# Fitting an antibody to the strands and loops of β-L-arabinobiosidase

A surface of lysines, glutamates, amides and exposed backbone is already well served by water. A binder has to replace the hydrogen bonds it displaces while finding enough nonpolar surface to bury. That was the problem facing an antibody Fv at this site on β-L-arabinobiosidase (HypBA2) from Bifidobacterium longum subsp. longum. All structures and outcomes here were computed, not measured.

Target: TNVDSASKSTTNVAKDADVTGTTYAEKDTNYPAKNAVDGKTVMESFWGTKGSENKTDTLNIKFKDGKQKIDDIRLYFYQSSSSQTISGYAEPANYKLEYQKDDGTWAPIADQVRTPNYAGANYNRIQFTPVETTTIRVTFTPQAGMAVGVKEIEAYNT

Starting Fv: VH: QVQLVQSGAEVKKPGASVKVSCKAFGYTFTGHGLHWVRQAPGQGLEWVGWINPNSGNTNYAQKFQGRVTMTRDTSISTAYMELSRLRSDDTAVYYCARVRWGYDAFDIWGQGTMVTVSS VL: DIQMTQSPSSVSASVGDRVTIACRASESISSYLNWYQQRPGKAPQLLIYAASRLQSGVPSRFSGSGSGTDFTLTINSLQPEDFATYYCQQSWYYPWTFGGGTKLEIK

Predicted complex (target, then binder):
Amino acid sequence: TNVDSASKSTTNVAKDADVTGTTYAEKDTNYPAKNAVDGKTVMESFWGTKGSENKTDTLNIKFKDGKQKIDDIRLYFYQSSSSQTISGYAEPANYKLEYQKDDGTWAPIADQVRTPNYAGANYNRIQFTPVETTTIRVTFTPQAGMAVGVKEIEAYNT
Amino acid sequence: QVQLVQSGAEVKKPGASVKVSCKAFGYTFTGHGLHWVRQAPGQGLEWVGWINPNSGNTNYAQKFQGRVTMTRDTSISTAYMELSRLRSDDTAVYYCARVRWGYDAFDIWGQGTMVTVSS
Amino acid sequence: DIQMTQSPSSVSASVGDRVTIACRASESISSYLNWYQQRPGKAPQLLIYAASRLQSGVPSRFSGSGSGTDFTLTINSLQPEDFATYYCQQSWYYPWTFGGGTKLEIK
Repeated sequence: TNVDSASKSTTNVAKDADVTGTTYAEKDTNYPAKNAVDGKTVMESFWGTKGSENKTDTLNIKFKDGKQKIDDIRLYFYQSSSSQTISGYAEPANYKLEYQKDDGTWAPIADQVRTPNYAGANYNRIQFTPVETTTIRVTFTPQAGMAVGVKEIEAYNT
Repeated sequence: QVQLVQSGAEVKKPGASVKVSCKAFGYTFTGHGLHWVRQAPGQGLEWVGWINPNSGNTNYAQKFQGRVTMTRDTSISTAYMELSRLRSDDTAVYYCARVRWGYDAFDIWGQGTMVTVSS
Repeated sequence: DIQMTQSPSSVSASVGDRVTIACRASESISSYLNWYQQRPGKAPQLLIYAASRLQSGVPSRFSGSGSGTDFTLTINSLQPEDFATYYCQQSWYYPWTFGGGTKLEIK
């Protein structure tokens, strides 16, 4: 039963993940949490927190195929611009990446290399010491007066 | 070697302002958040706020809102904290500290700048 | 704001002793709990991050544990250089806040 790494390196295991447990998941019928895992990075398909009264909001990603080994997460933020009809969104001031341990508790993902180091306006790549987990979550602190929009989160074993 | 070097001690009267500098060495200045933490004599540590050196965006503790301004000059890898309308209870050592992304811990601290506010 | 309650406020111990310091957060901070050591007249230095991970260059006699709201720092086989003040700090959300400190004194 020799399972090679090729099948792991090209597969986004977050696609169509169960987003149950996401805060503010269903309050905006146009921007629900499932949009962050639908495989689309276009501006019309994002999870948006505009209107949330939470100090932070958490996107919860339970992999549909159970426990996965991952070492690479990609985050795509929606950012409003002067030419956009959807306003009030910018990259978060901070985001925290965690994985769920076998005992159900959460731990920060170790040894992160972020590109860029701070939350970038669109694309963010986070590489790290591999973890084996069923579930990741990302907790976002918005910039003052702004909301957070997540076009997509992807997870890979590279 | 990675380090943060701060400006020297200041003595000020109540009502004045002080501006403390923090120069970064040995790492990419715009790649890490820079925080300010103070410590009154004989007391614990108190977070003042932070600046994103790349964007210039800031977040201040509510206690300092309206009196503190954090800035930076990326051409010389230097951050600044200015505190206005000083009071005697602003007497403290002011530290700058670098944040380690992912864990959000202060992995590098400046040596501290004593600011004394007295008449 | 998240309140960090640290106990004890001071402890008297001898070289070779085992010391445990507790830190409690007023609400869950997951594992975003850091420990710092501050020697008199010096800046704080990072000891432990992410509740249990040892900063590079810190001796293995230091360890941290906990998650959620309850955390501990343990120092095994206390050395003369360990007599200092220790602070916990949460970095879960702003404002980041510190415990009141624990002064570790020689007996």

Binder residues are marked HC (heavy chain) or LC (light chain), and unmarked residues belong to the target. Numbering runs sequentially along each chain. Each round began from the parent sequence, the best design up to that point.

## The heavy-chain loops and their light-chain neighbors

Round 1 combined HC T30F, N54F, W101I and D104S. HC T30 had grazed Y118, HC N54 had hydrogen-bonded to it, and HC W101 had rested against N117 and Y118. HC D104 had made a hydrogen bond to N94 and a salt bridge to K96.

The set was predicted to impair binding severely and was dropped. No reliable binding geometry emerged, perhaps because polar and aromatic contacts were removed together.

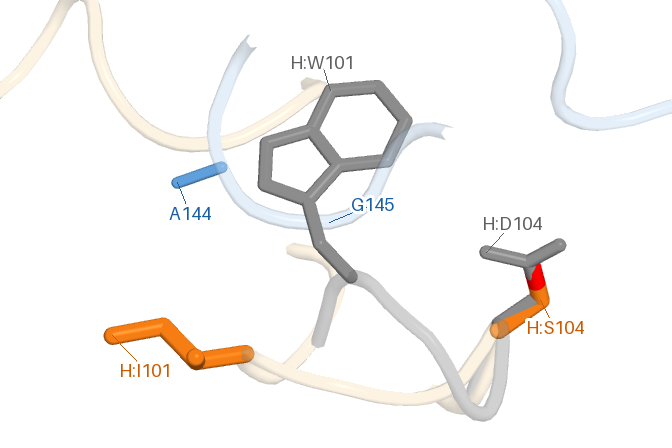
HC W101I and D104S near target A144 and A144's neighbor G145, with the old binder overlaid on the new pose, old side chains gray, new ones orange and target residues blue. Dashes in these pictures mark polar contacts in a single prediction; some don't hold up in repeat predictions, and the text doesn't count them.

Round 2 introduced HC G33A, V99L and R100Y with LC Y93T and W96Y. Of the old residues, only LC Y93 had steadily engaged the target, lying against K55 and hydrogen-bonding to it.

The calculation favored this combination, which became the parent sequence. The new side chains made little contact themselves. However, HC Y103 and LC Y32 gained hydrogen bonds to the backbones of I109 and L97, respectively, and LC Y94 replaced HC D104 as a partner for N94. The benefit may have come indirectly, through loop positioning.

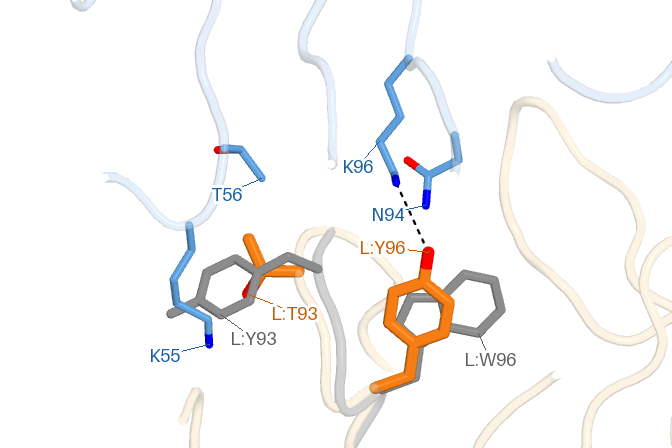
LC Y93T and W96Y with target K55, T56, N94 and K96.

Round 3 tried HC N59I and L99V, at positions that lacked lasting target contact. Predicted binding was essentially unchanged, and the parent sequence stayed. HC I59 only brushed A93, probably burying too little surface to matter.

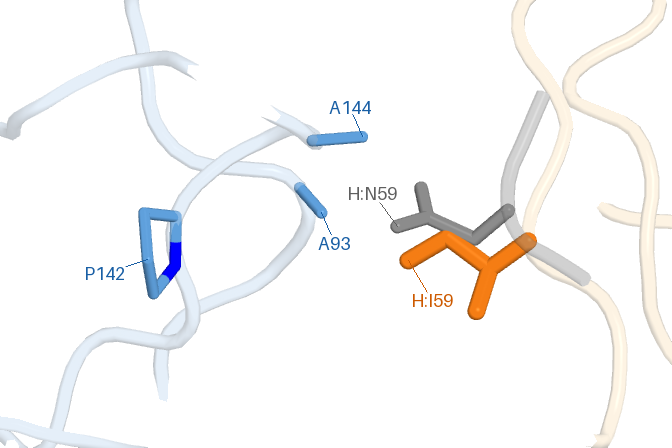
HC N59I with target A93, P142 and A144.

## Around target N117, Y118 and Q112

Round 4 made HC H32L, N52M and W101H. HC H32 and N52 had lightly touched N117 and Y118, respectively, while HC W101 had leaned on N117 and hydrogen-bonded to its backbone.

These replacements were expected to hurt and were discarded. HC M52 settled against Y118 and HC H101 bonded to R114, but hydrogen bonds to N117, Y118 and the L97 backbone disappeared. The new contacts apparently did not repay those losses.

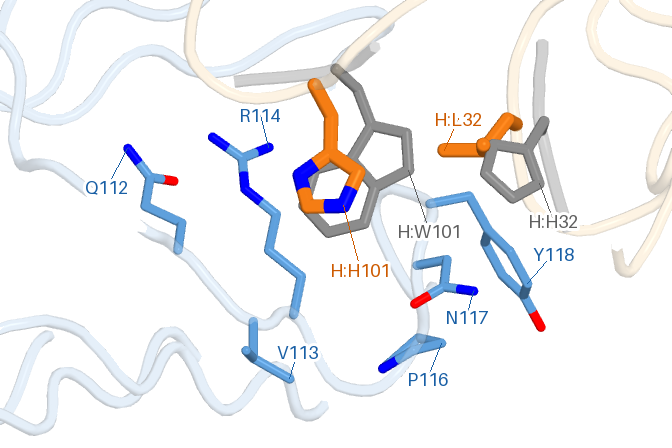
HC W101H and H32L with target R114, N117 and Y118.

Round 5 brought HC N54R, L99V and G102A. HC N54 had hydrogen-bonded to Y118, HC L99 had no steady partner, and HC G102 had skimmed K96, Q112 and R114.

The calculation was indifferent, leaving the parent sequence in place. HC R54 still lay against Y118 but lost the hydrogen bond, while HC A102 fitted against Q112. Gains and losses may have cancelled.

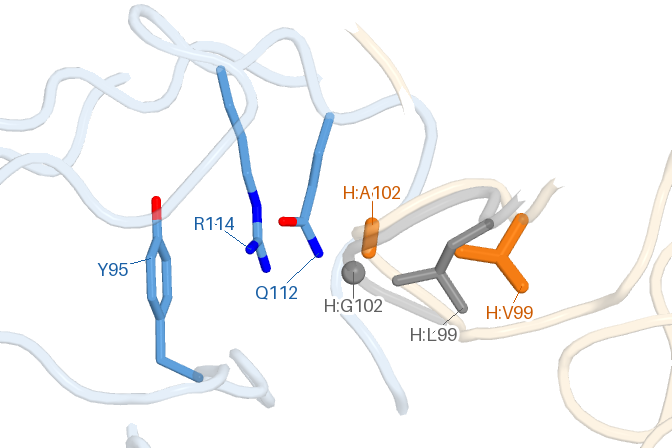
HC G102A and L99V with target Y95, Q112 and R114.

## The light chain at target P108

Round 6 paired HC L99V, at a position without steady contact, with LC A50Y, where alanine had sat against P108.

The pair was strongly disfavored by the calculation and set aside. LC Y50 reached E98, A107 and P108, but LC S31 lost its contact with P108, and the hydrogen bonds to the L97 and I109 backbones vanished. Since HC L99V had appeared in neutral combinations, the likelier cause was a bulky tyrosine displacing its neighbors.

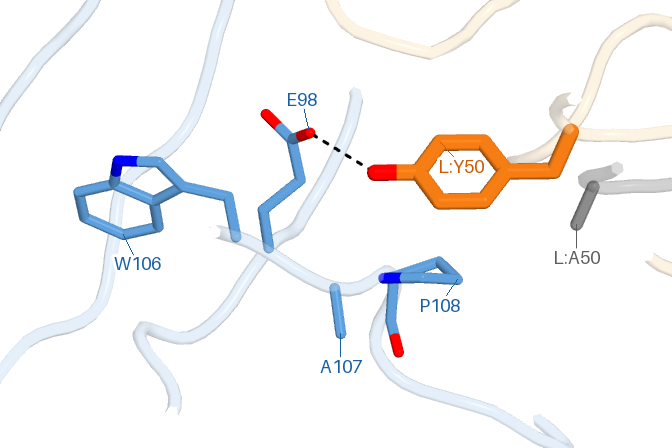
LC A50Y with target E98, W106, A107 and P108.

## CDR-H3 and the adjoining loops

Round 7 rewrote a stretch of CDR-H3 with HC L99I, Y100W, W101Y and G102A. The first two positions had lacked steady contacts, HC W101 had held N117, and HC G102 had only grazed the surface.

This set was predicted to improve binding and became the parent sequence. HC Y101 lay against N94, N117 and Y118, with its backbone hydrogen-bonded to N94. HC A102 met Q112, HC D104 regained N94, and LC D1 formed a salt bridge with K55. A closer loop fit was plausible, though no single replacement could be credited.

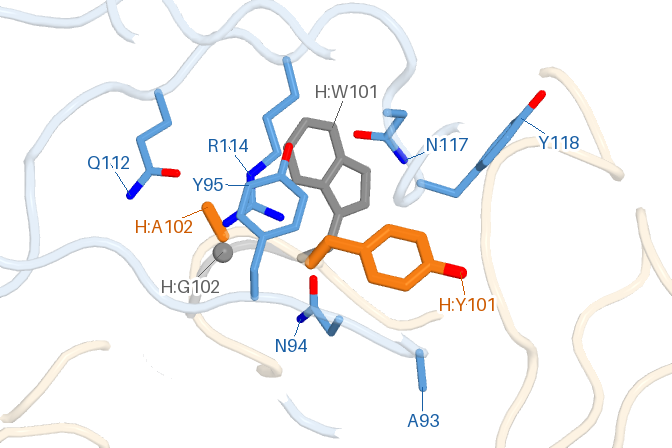
HC W101Y and G102A with target N94, Q112, N117 and Y118.

Round 8 tested HC H32Y and Y101H with LC T93D. HC H32 had hydrogen-bonded to N117, HC Y101 had spanned N94, N117 and Y118, and LC T93 had brushed T56.

The changes were predicted to diminish binding and were not kept. HC Y32 retained the bond to N117, while HC H101 switched its backbone hydrogen bond from N94 to R114. LC D93 formed a salt bridge with K55 as LC D1 lost its own, suggesting an exchange with little net gain. The contacts did not clearly explain the decline.

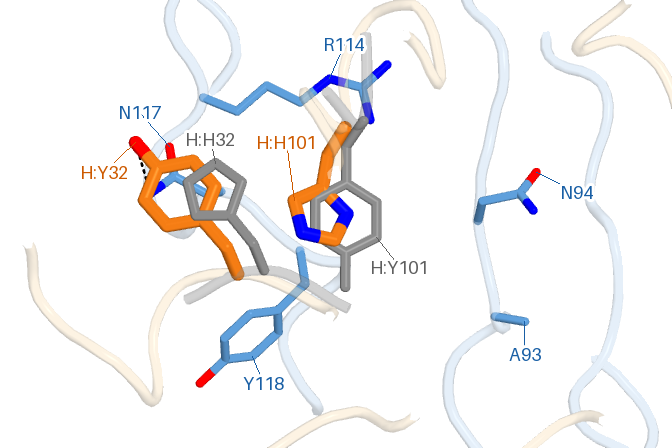
HC Y101H and H32Y with target N94, R114, N117 and Y118.

Round 9 combined HC G31S, A33F and Y101H with LC T93Y. HC G31 had skimmed N117 and Y118, and HC A33 had no stable contact. HC Y101 again started against N94, N117 and Y118, and LC T93 beside T56.

The calculation slightly favored this design, making it the parent sequence. HC F33 rested on Y118, LC Y93 covered K55 and T56, and HC H101 behaved as in round 8. Added aromatic packing may have narrowly outweighed the lost hydrogen bonds to N94 and N117.

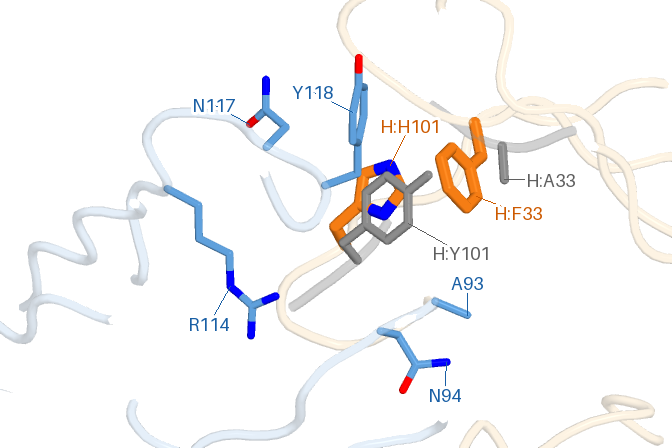
HC Y101H and A33F with target N94, R114, N117 and Y118.

## CDR-H1 at N117 and CDR-L3 at K55

Round 10 made HC H32Y and LC Y93T. The histidine had lain against N117, and the tyrosine against K55 and T56.

Predicted binding hardly moved, so the parent sequence remained. HC Y32 kept the N117 contact, while LC T93 barely reached its partners. New salt bridges, from HC D104 to K96 and LC R53 to D111, may have compensated.

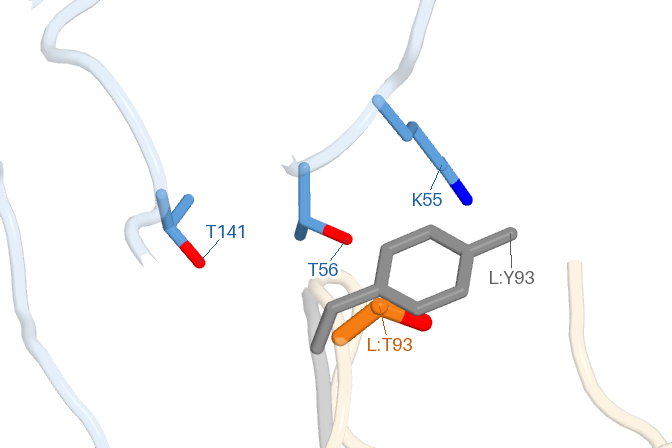
LC Y93T with target K55, T56 and T141.

Round 11 repeated HC H32Y and LC Y93T from the same starting contacts and added HC I99M, where isoleucine had no steady partner.

This version was expected to hurt and was dropped. HC M99 grazed N117, while the HC N54 bond to Y118, the LC W92 backbone bond to K96 and the LC A50 contact with P108 were lost. Comparison with round 10 implicated methionine, which may have shifted the loop from its base.

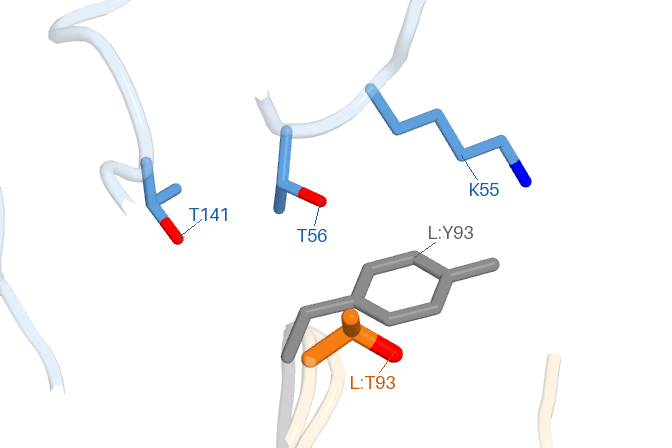
LC Y93T beside target K55, T56 and T141.

Round 12 joined HC H32Y and LC Y93T to HC S55R, replacing a serine that had made no lasting contact.

The calculation showed no clear preference, and the parent sequence stood. HC R55 formed a salt bridge with E91, yet the outcome matched round 10. The attraction may only have repaid the cost of stripping water from the charges.

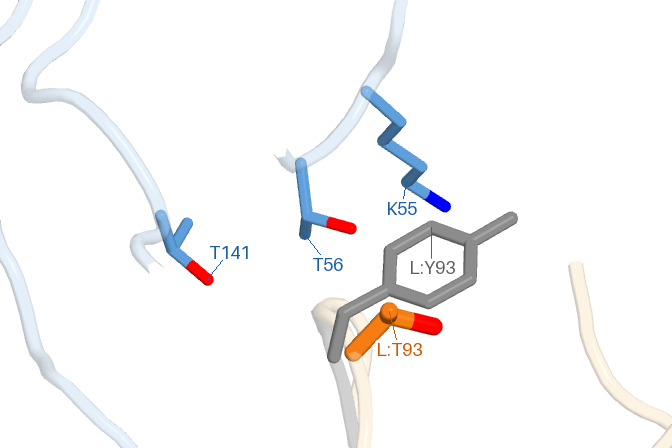
Target K55, T56 and T141 around LC Y93T.

## The CDR1 loops and the tip of CDR-H3

Round 13 introduced HC T30I and A102W with LC Y32D. The HC T30 backbone had bonded to Y118, and HC A102 had touched Q112. LC Y32 had covered K96, E98 and P108 while hydrogen-bonding to the L97 backbone.

These replacements were predicted to diminish binding sharply and were rejected. The complex could not be modelled with confidence. Tryptophan may have crowded Q112, and aspartate would have exchanged a broad ring for a negative charge near E98, but their effects were not separated.

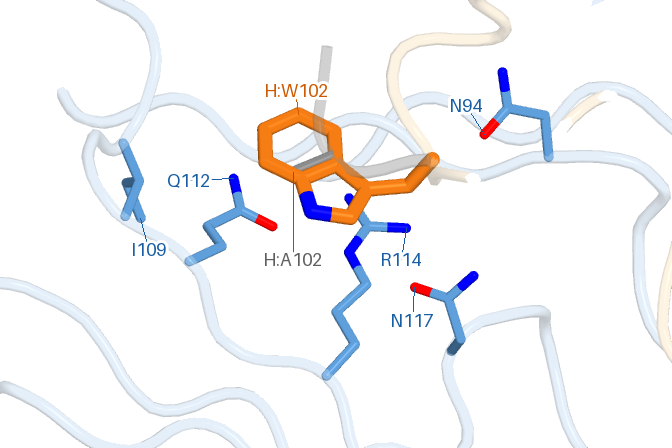
HC A102W with target N94, I109, Q112, R114 and N117.

Round 14 tested HC H32Y alone, replacing the histidine against N117. It was expected neither to help nor to hurt and was not adopted. Tyrosine made the same contact, suggesting that either ring sufficed.

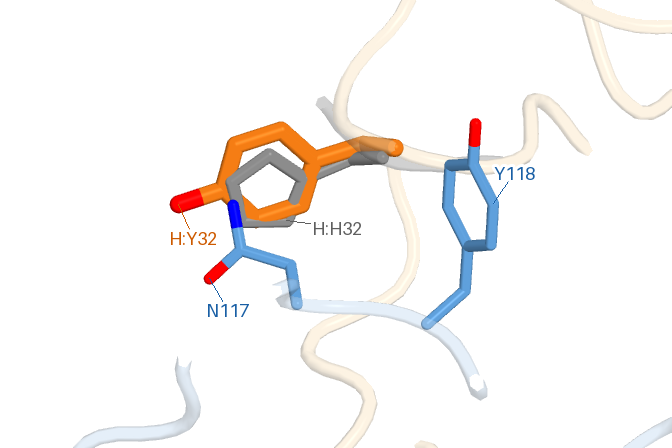
HC H32Y with target N117 and Y118.

## The whole interface

The best design came from round 9 and was predicted to bind far better than the start. It carried HC G31S, G33F, V99I, R100W, W101H and G102A, plus LC W96Y.

Final Fv: VH: QVQLVQSGAEVKKPGASVKVSCKAFGYTFTSHFLHWVRQAPGQGLEWVGWINPNSGNTNYAQKFQGRVTMTRDTSISTAYMELSRLRSDDTAVYYCARIWHAYDAFDIWGQGTMVTVSS VL: DIQMTQSPSSVSASVGDRVTIACRASESISSYLNWYQQRPGKAPQLLIYAASRLQSGVPSRFSGSGSGTDFTLTINSLQPEDFATYYCQQSWYYPYTFGGGTKLEIK

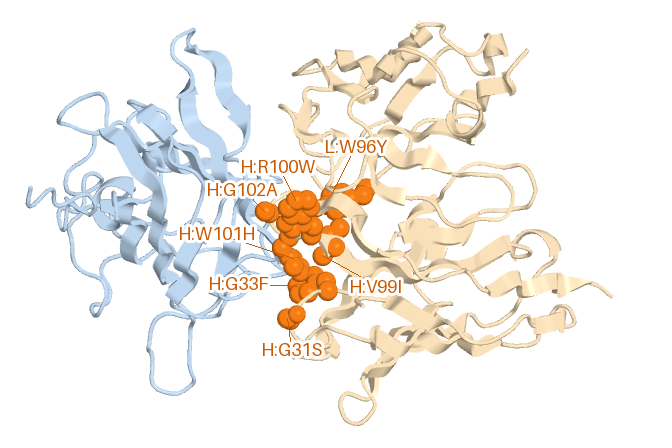
The final complex, with the target pale blue, the binder pale orange and side chains that differ from the start as orange spheres.

The predictions favored rings at HC 32, 33 and 101 around N117 and Y118, and at LC 32 and 92 across K96 and its neighbors. Polar groups completed the fit: HC N54 and N57 bonded to Y118 and Q143, LC S30 and Y94 to E98 and N94, and HC Y103 to the backbone of I109, D111 and Q112. Small residues suited HC 102 beside Q112 and LC 50 beside P108, while LC 93 accepted tyrosine or threonine. Because every gain came from combined replacements, these preferences were best supported as a set.

The calculations argued against methionine at HC 99 and against combinations that put bulk at LC 50 or HC 102, placed an acid at LC 32, or stripped several established heavy-chain contacts at once. They gave little reason to chase extra salt bridges, favoring instead added packing that preserved the hydrogen bonds to the target backbone at L97 and I109.